The starting design was a 79-residue minibinder set against a bacterial YbaK/aminoacyl-tRNA synthetase-associated domain-containing protein. All structures and binding outcomes here were predicted by a model, and none was measured in an experiment.

Target sequence: MSVERVREYFRGKGIEERILEFDVSSATVELAAKALHCEGKRIAKTLSFHVGDRVILIVTAGDAKIDNQKYKSQFGAKARMLSCDEAELLTGHPVGGVCPFAVNDGVDVYLDQSLRRFETVFPACGSSNSAIELTAEELEEHSDSLGWVDVCKGWK

Starting design: DDEEYFRRFLREIRRYLRRYLEEGGLSREEIAAVLAYLEQYLDFYPDDDDDDDDGDETRYIIEELYRFRQSFKAALGAN

The binder's second helix made most of the interface. Its Y37 lay across target M81, S83, C84 and V95, while Q40, Y41 and F44 covered a hydrophobic surface that included target L47, F49, I66 and M81. Binder D43 and D47 formed salt bridges with target K45 and K153, respectively, and the first helix ran along the target from K78 to D85.

Each round mutated the working design, meaning the best binder so far. Below, residues belong to the binder unless marked as the target's.

## Round 1: A33L and F44Q

In the second helix, A33 had rested against target V95, and F44 against target F49, I66 and A79. With A33L and F44Q, the design was less likely to bind, by the model, and both were dropped.

The model could not place this binder reliably. A polar glutamine may have suited the hydrophobic patch poorly, but its effect cannot be separated from the leucine's.

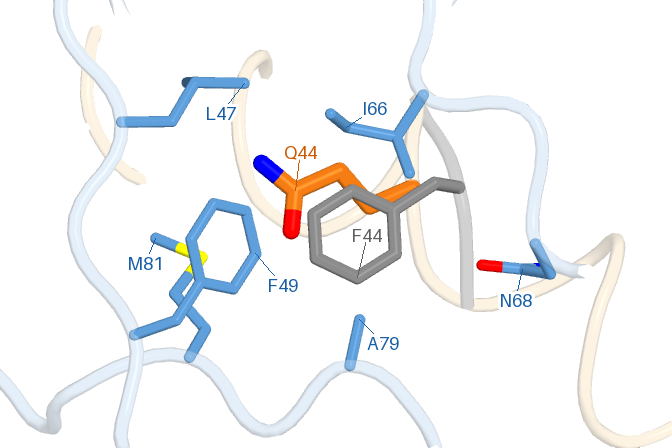
F44Q, with the old side chain in gray, the new one in orange, and target residues including F49, I66 and A79 in blue. Each close-up shows one of several predicted models, with close polar atoms joined by dashes; the text goes by what most predictions agree on, which may be fewer bonds.

## Round 2: A33R

A33R alone replaced the alanine beside target V95 with a long, positively charged residue. The predicted chance of binding hardly moved, so alanine stayed.

The arginine reached target P94 as well as V95, while Y45 lost its hydrogen bond to the backbone of target A79. Gain and loss may have cancelled.

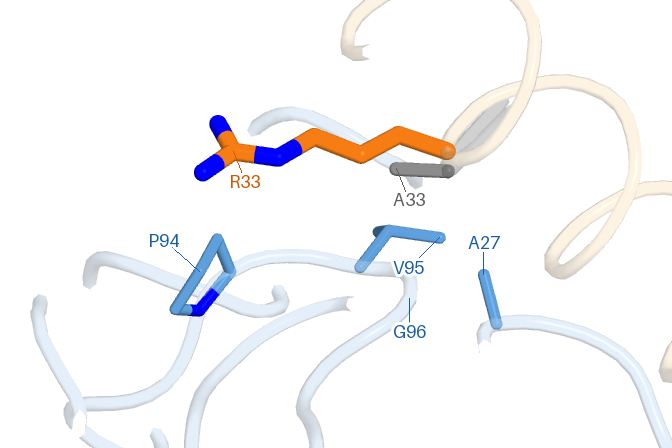
A33R beside target P94 and V95.

## Round 3: E12L and A33R

A33R, next to target V95, was now paired with E12L in the first helix. E12 had touched target S83 and C84 and hydrogen-bonded to the target backbone at C84 and D85, despite the latter's like charge. The model judged this variant less likely to bind, and it was set aside.

No dependable pose emerged. Since A33R alone had been neutral, suspicion falls on E12L, whose side chain could not replace the glutamate's hydrogen bonds.

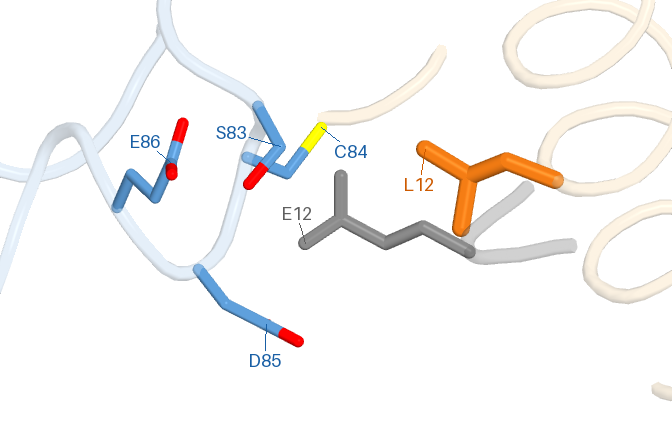
E12L near target S83, C84 and D85.

## Round 4: I13M, Y16F and Y37Q

I13M and Y16F altered the first helix, where I13 had grazed target C84 and Y16 had leaned on it while hydrogen-bonding to target D85. Y37Q removed the ring spanning target M81, S83, C84 and V95. Binding was about as likely as before, by the model, and none was kept.

M13 and F16 retained their predecessors' contact with target C84, but the bond to target D85 went. Q37 covered less surface and bonded to the backbone of target L82, possibly in compensation.

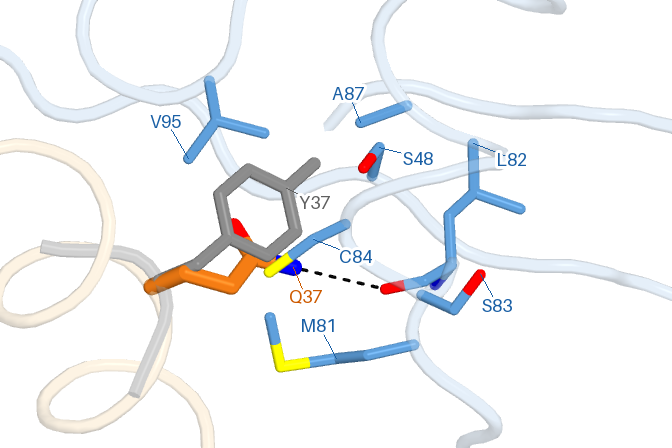
Y37Q among target M81, L82, C84 and V95.

## Round 5: F44V

F44V shrank the side chain lying against target F49, I66 and A79 while keeping it hydrophobic. The result was more likely to bind, by the model, and became the working design.

Valine settled against target F49 and M81. D43 gained a backbone-to-backbone hydrogen bond with target I66 and further contact with target K45, and Y45 reached target M81, although D2 and E12 gave up some contacts. The smaller residue probably let the end of the helix seat more closely.

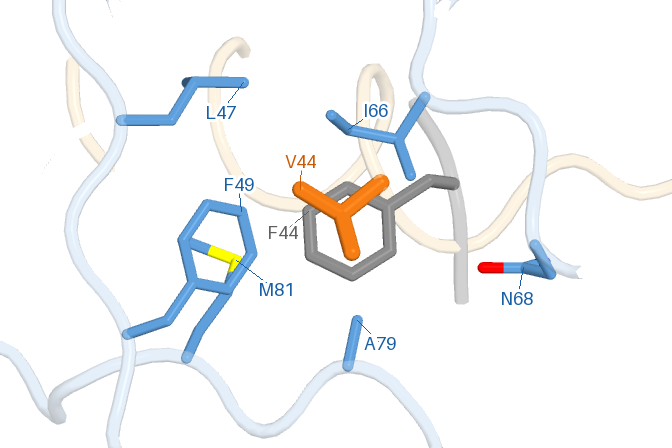
F44V with target F49, I66, A79 and M81.

## Round 6: Q40N

Q40N shortened the amide side chain resting on target L47 by one carbon. The model saw no real change in the likelihood of binding, and glutamine remained.

Asparagine still met target L47, though D43 lost some contact with target K45. Either length of amide appeared to fit.

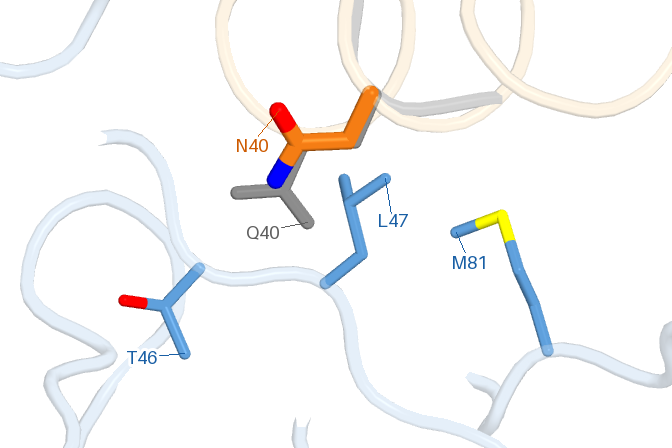
Q40N next to target T46, L47 and M81.

## Round 7: A32V, A36K and L42I

A32V, A36K and L42I all fell in the second helix. A36 had sat against target A27, while A32 had only skimmed target S25, A27, T28 and L31, and L42 target K65. Together they made binding less likely, by the model, and were discarded.

V32 met target L31, and K36 bonded to the backbone of target A27 and reached target V95 and G96. However, Y45 lost contacts with target A79 and M81, and E39 came near the like-charged target E30. Larger residues in place of the alanines may have shifted the helix, so that new contacts displaced more useful ones.

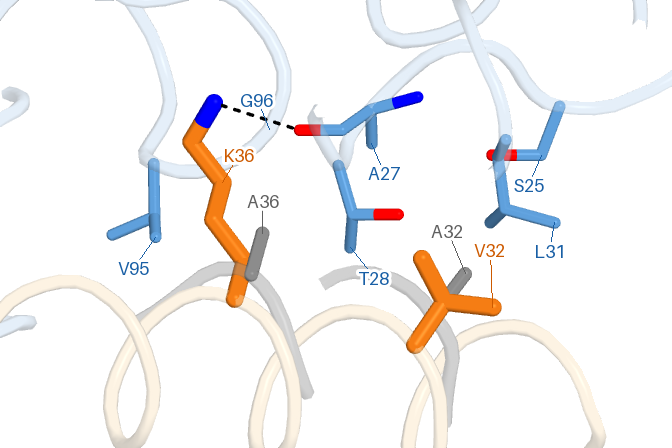
A36K and A32V with target A27, L31, V95 and G96.

## Round 8: D2M, R15S and Y41W

D2M removed a salt bridge to target R80, R15S changed a residue with no lasting target contact, and Y41W enlarged the ring on target M81. By the model, this combination was more likely to bind, and all three entered the working design.

M2 lay against target K78, and W41 stayed on target M81. Elsewhere, E12 met target C84, A36 target T28, and V44 target I66. Broader nonpolar contact may explain the gain, but no single mutation can be credited.

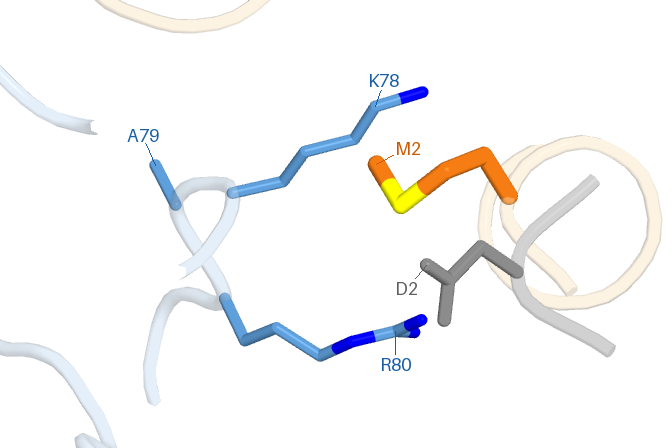
D2M near target K78, A79 and R80, with the old binder laid onto the new pose.

## Round 9: E12D and V44Y

E12D shortened the acid touching target C84. V44Y put a large ring where valine had fitted against target F49, I66 and M81. The model found the design far less likely to bind, and neither mutation was retained.

D12 only brushed the target. Y44 hydrogen-bonded to target N68 and A79 but left target F49, and the backbone bond between D43 and target I66 disappeared. That bond had also been absent with F44, suggesting that a ring here props the helix away, although E12D may share the blame.

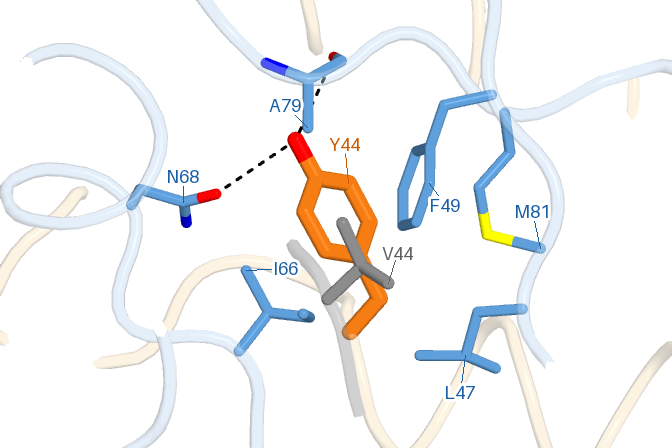
V44Y among target F49, I66, N68, A79 and M81.

## Round 10: A33R and Y37W

A33R changed an alanine now in only faint contact with target V95. Y37W replaced the tyrosine that covered target M81, S83, C84 and V95 and bonded to the target backbone at L82 and C84. The modelled prospect of binding stayed about level, so the working design stood.

W37 lost target M81 and both hydrogen bonds but kept the other contacts, and R33 made only glancing ones. Those bonds therefore seemed dispensable in this setting.

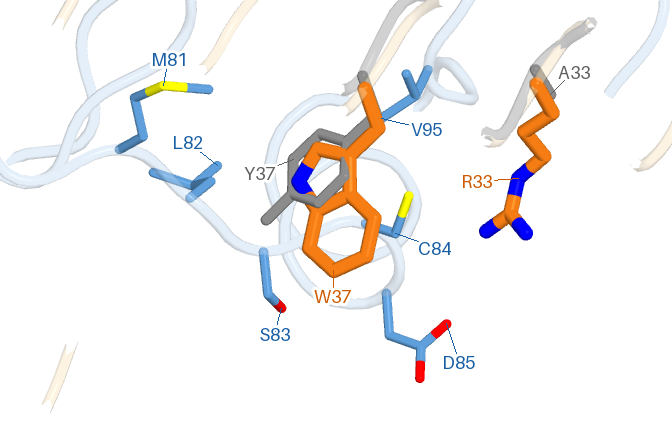
Y37W and A33R by target M81, S83, C84 and V95.

## Round 11: A33R and D52G

A33R, at the edge of target V95, came this time with D52G, at an acidic loop position that had no regular partner on the target. The pair was more likely to bind, by the model, and was carried forward.

R33 made fuller contact with target V95, G52 stayed free, and E12, Y37 and V44 each lost some contact. These changes do not explain the gain. As A33R had been neutral earlier, a more flexible or less charged loop may have contributed.

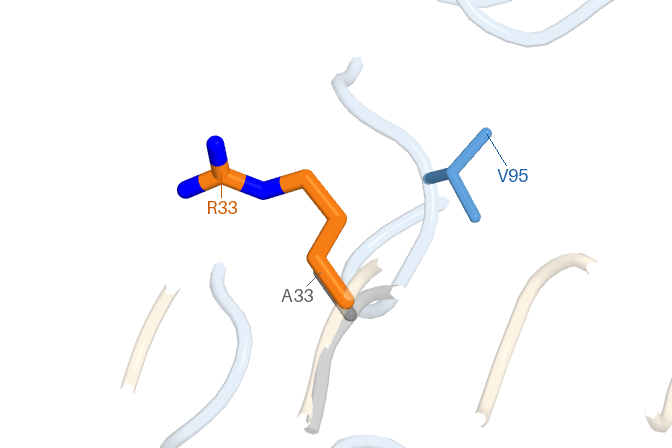
A33R and target V95.

## Round 12: D43K

D43K reversed the charge of a residue that had a salt bridge with target K45 and a backbone hydrogen bond with target I66. Binding became far less likely, by the model, and the aspartate was kept.

K43 preserved the backbone bond and added hydrogen bonds to target A64 and K65, but the salt bridge was gone. The likely cost was placing a positive charge near target lysines, which extra hydrogen bonds did not offset.

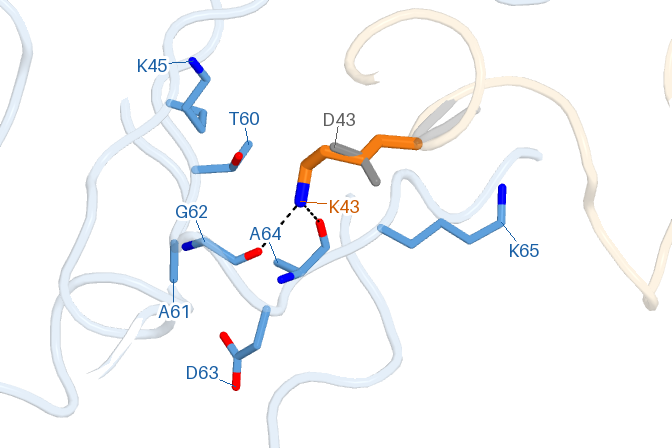
D43K near target K45, A64 and K65.

## Round 13: E39L and K73N

E39L changed a glutamate lying against target T28, and K73N replaced the third-helix lysine paired with target E30. This left the design less likely to bind in the model's estimate, and both were rejected.

Leucine kept the contact with target T28, whereas N73 found no stable partner. The lost salt bridge is the plainest explanation, though neither mutation was tested alone.

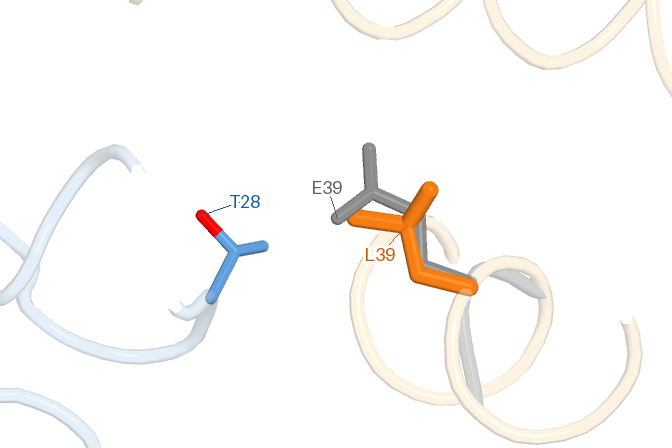
E39L beside target T28.

## Round 14: Q40N and P46G

Q40N, on target L47, returned with P46G, which replaced a proline just past the second helix that had lightly touched target K153. The model rated this variant more likely to bind, making it the working design.

N40 held on to target L47, and G46 had no persistent contact. Further along the loop, D50 settled against target N68 and D51 formed a salt bridge with target K78. Given the earlier neutral result for Q40N, removing the rigid proline plausibly freed the loop to reach the target.

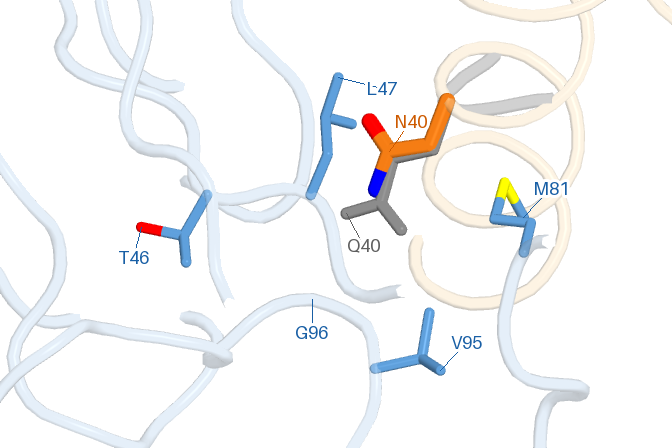
Q40N with target T46, L47, M81 and V95.

## Round 15: E12M

E12M replaced a glutamate that by now scarcely reached target C84. The design was neither more nor less likely to bind, by the model, and E12 stayed.

Methionine made no regular contact. Unlike in round 3, the glutamate had no hydrogen bonds with the target to lose, which may be why a hydrophobic replacement was tolerated.

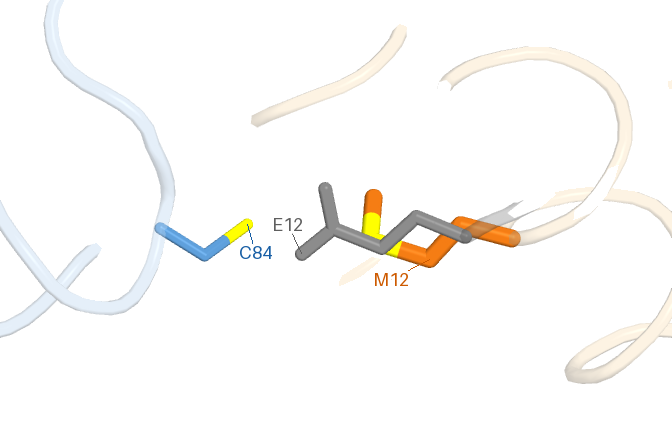
E12M near target C84.

## Round 16: E29S and A32E

E29S and A32E changed residues on the rim, where E29 had brushed target S128 and A32 had skimmed target S25, A27, T28 and L31. The predicted likelihood of binding was much the same, and neither was adopted.

S29 lost touch with the target, while E32 hydrogen-bonded to target S25. Any benefit may have been offset by contacts lost at A36 and Y37.

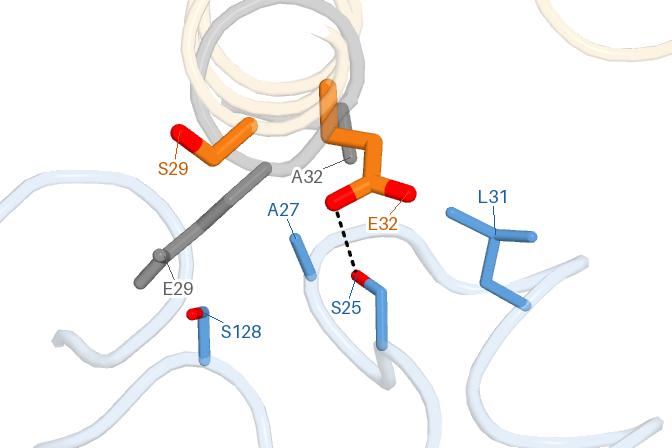
A32E and E29S with target S25, A27, L31 and S128.

## Round 17: W41F and D54E

W41F reduced the ring on target M81, and D54E lengthened a loop residue with no settled target contact. By the model, binding remained about equally likely, so the working design was unchanged.

F41 still covered target M81, and E54 stayed unengaged. The methionine apparently accepted several kinds of aromatic partner.

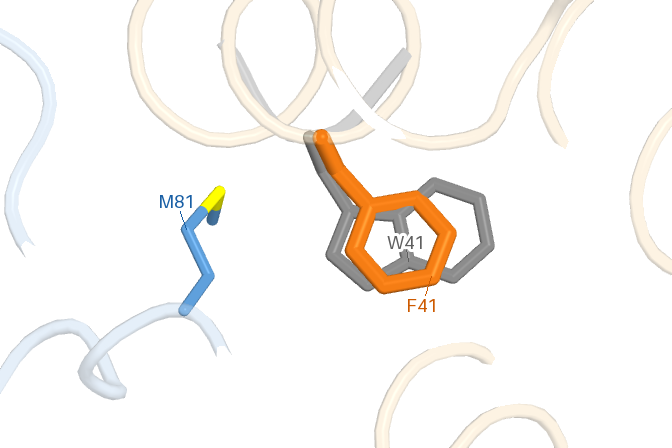
W41F against target M81.

## The resulting design

The best design was the one from round 14, carrying D2M, R15S, A33R, Q40N, Y41W, F44V, P46G and D52G. By the model, it was far more likely to bind than the starting design, and its interface was predicted with confidence.

Final design: DMEEYFRRFLREIRSYLRRYLEEGGLSREEIARVLAYLENWLDVYGDDDDDGDDGDETRYIIEELYRFRQSFKAALGAN

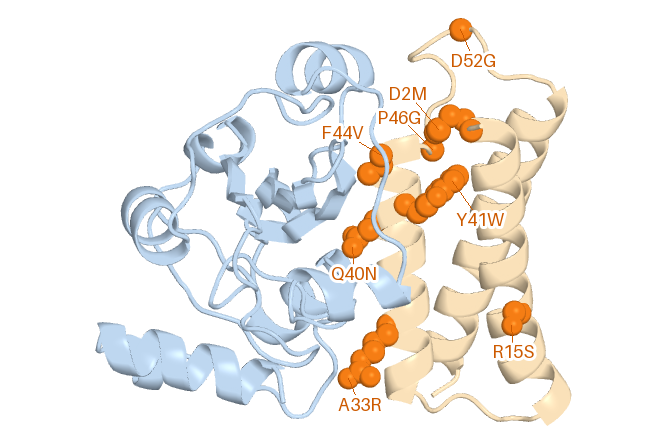
The whole final complex, with the target in pale blue, the binder in pale orange and side chains that differ from the start as orange spheres.

The predictions favor a helix laid across target L47, F49, M81 and V95. On that helix they favor a compact hydrophobic residue at 44, an aromatic ring at 41 and probably a small residue at 36. Either amide fitted at 40. Tyrosine at 37 made broad contact, although variants containing glutamine or tryptophan fared similarly.

Around this core, they favor complementary charges: above all an acid at binder position 43 for target K45, and probably a lysine at 73 for target E30. A flexible acidic loop also seems to suit the target, with binder D47, D49 and D51 reaching target lysines K65, K78 and K153 between them, and D50 bonding to target N68.

The clearest thing to avoid is a positive charge at binder position 43. With less certainty, because the mutations came in combinations, the predictions also argue against a bulky or polar residue at 44, enlarging 32 and 36 together, and giving up the salt bridge at 73.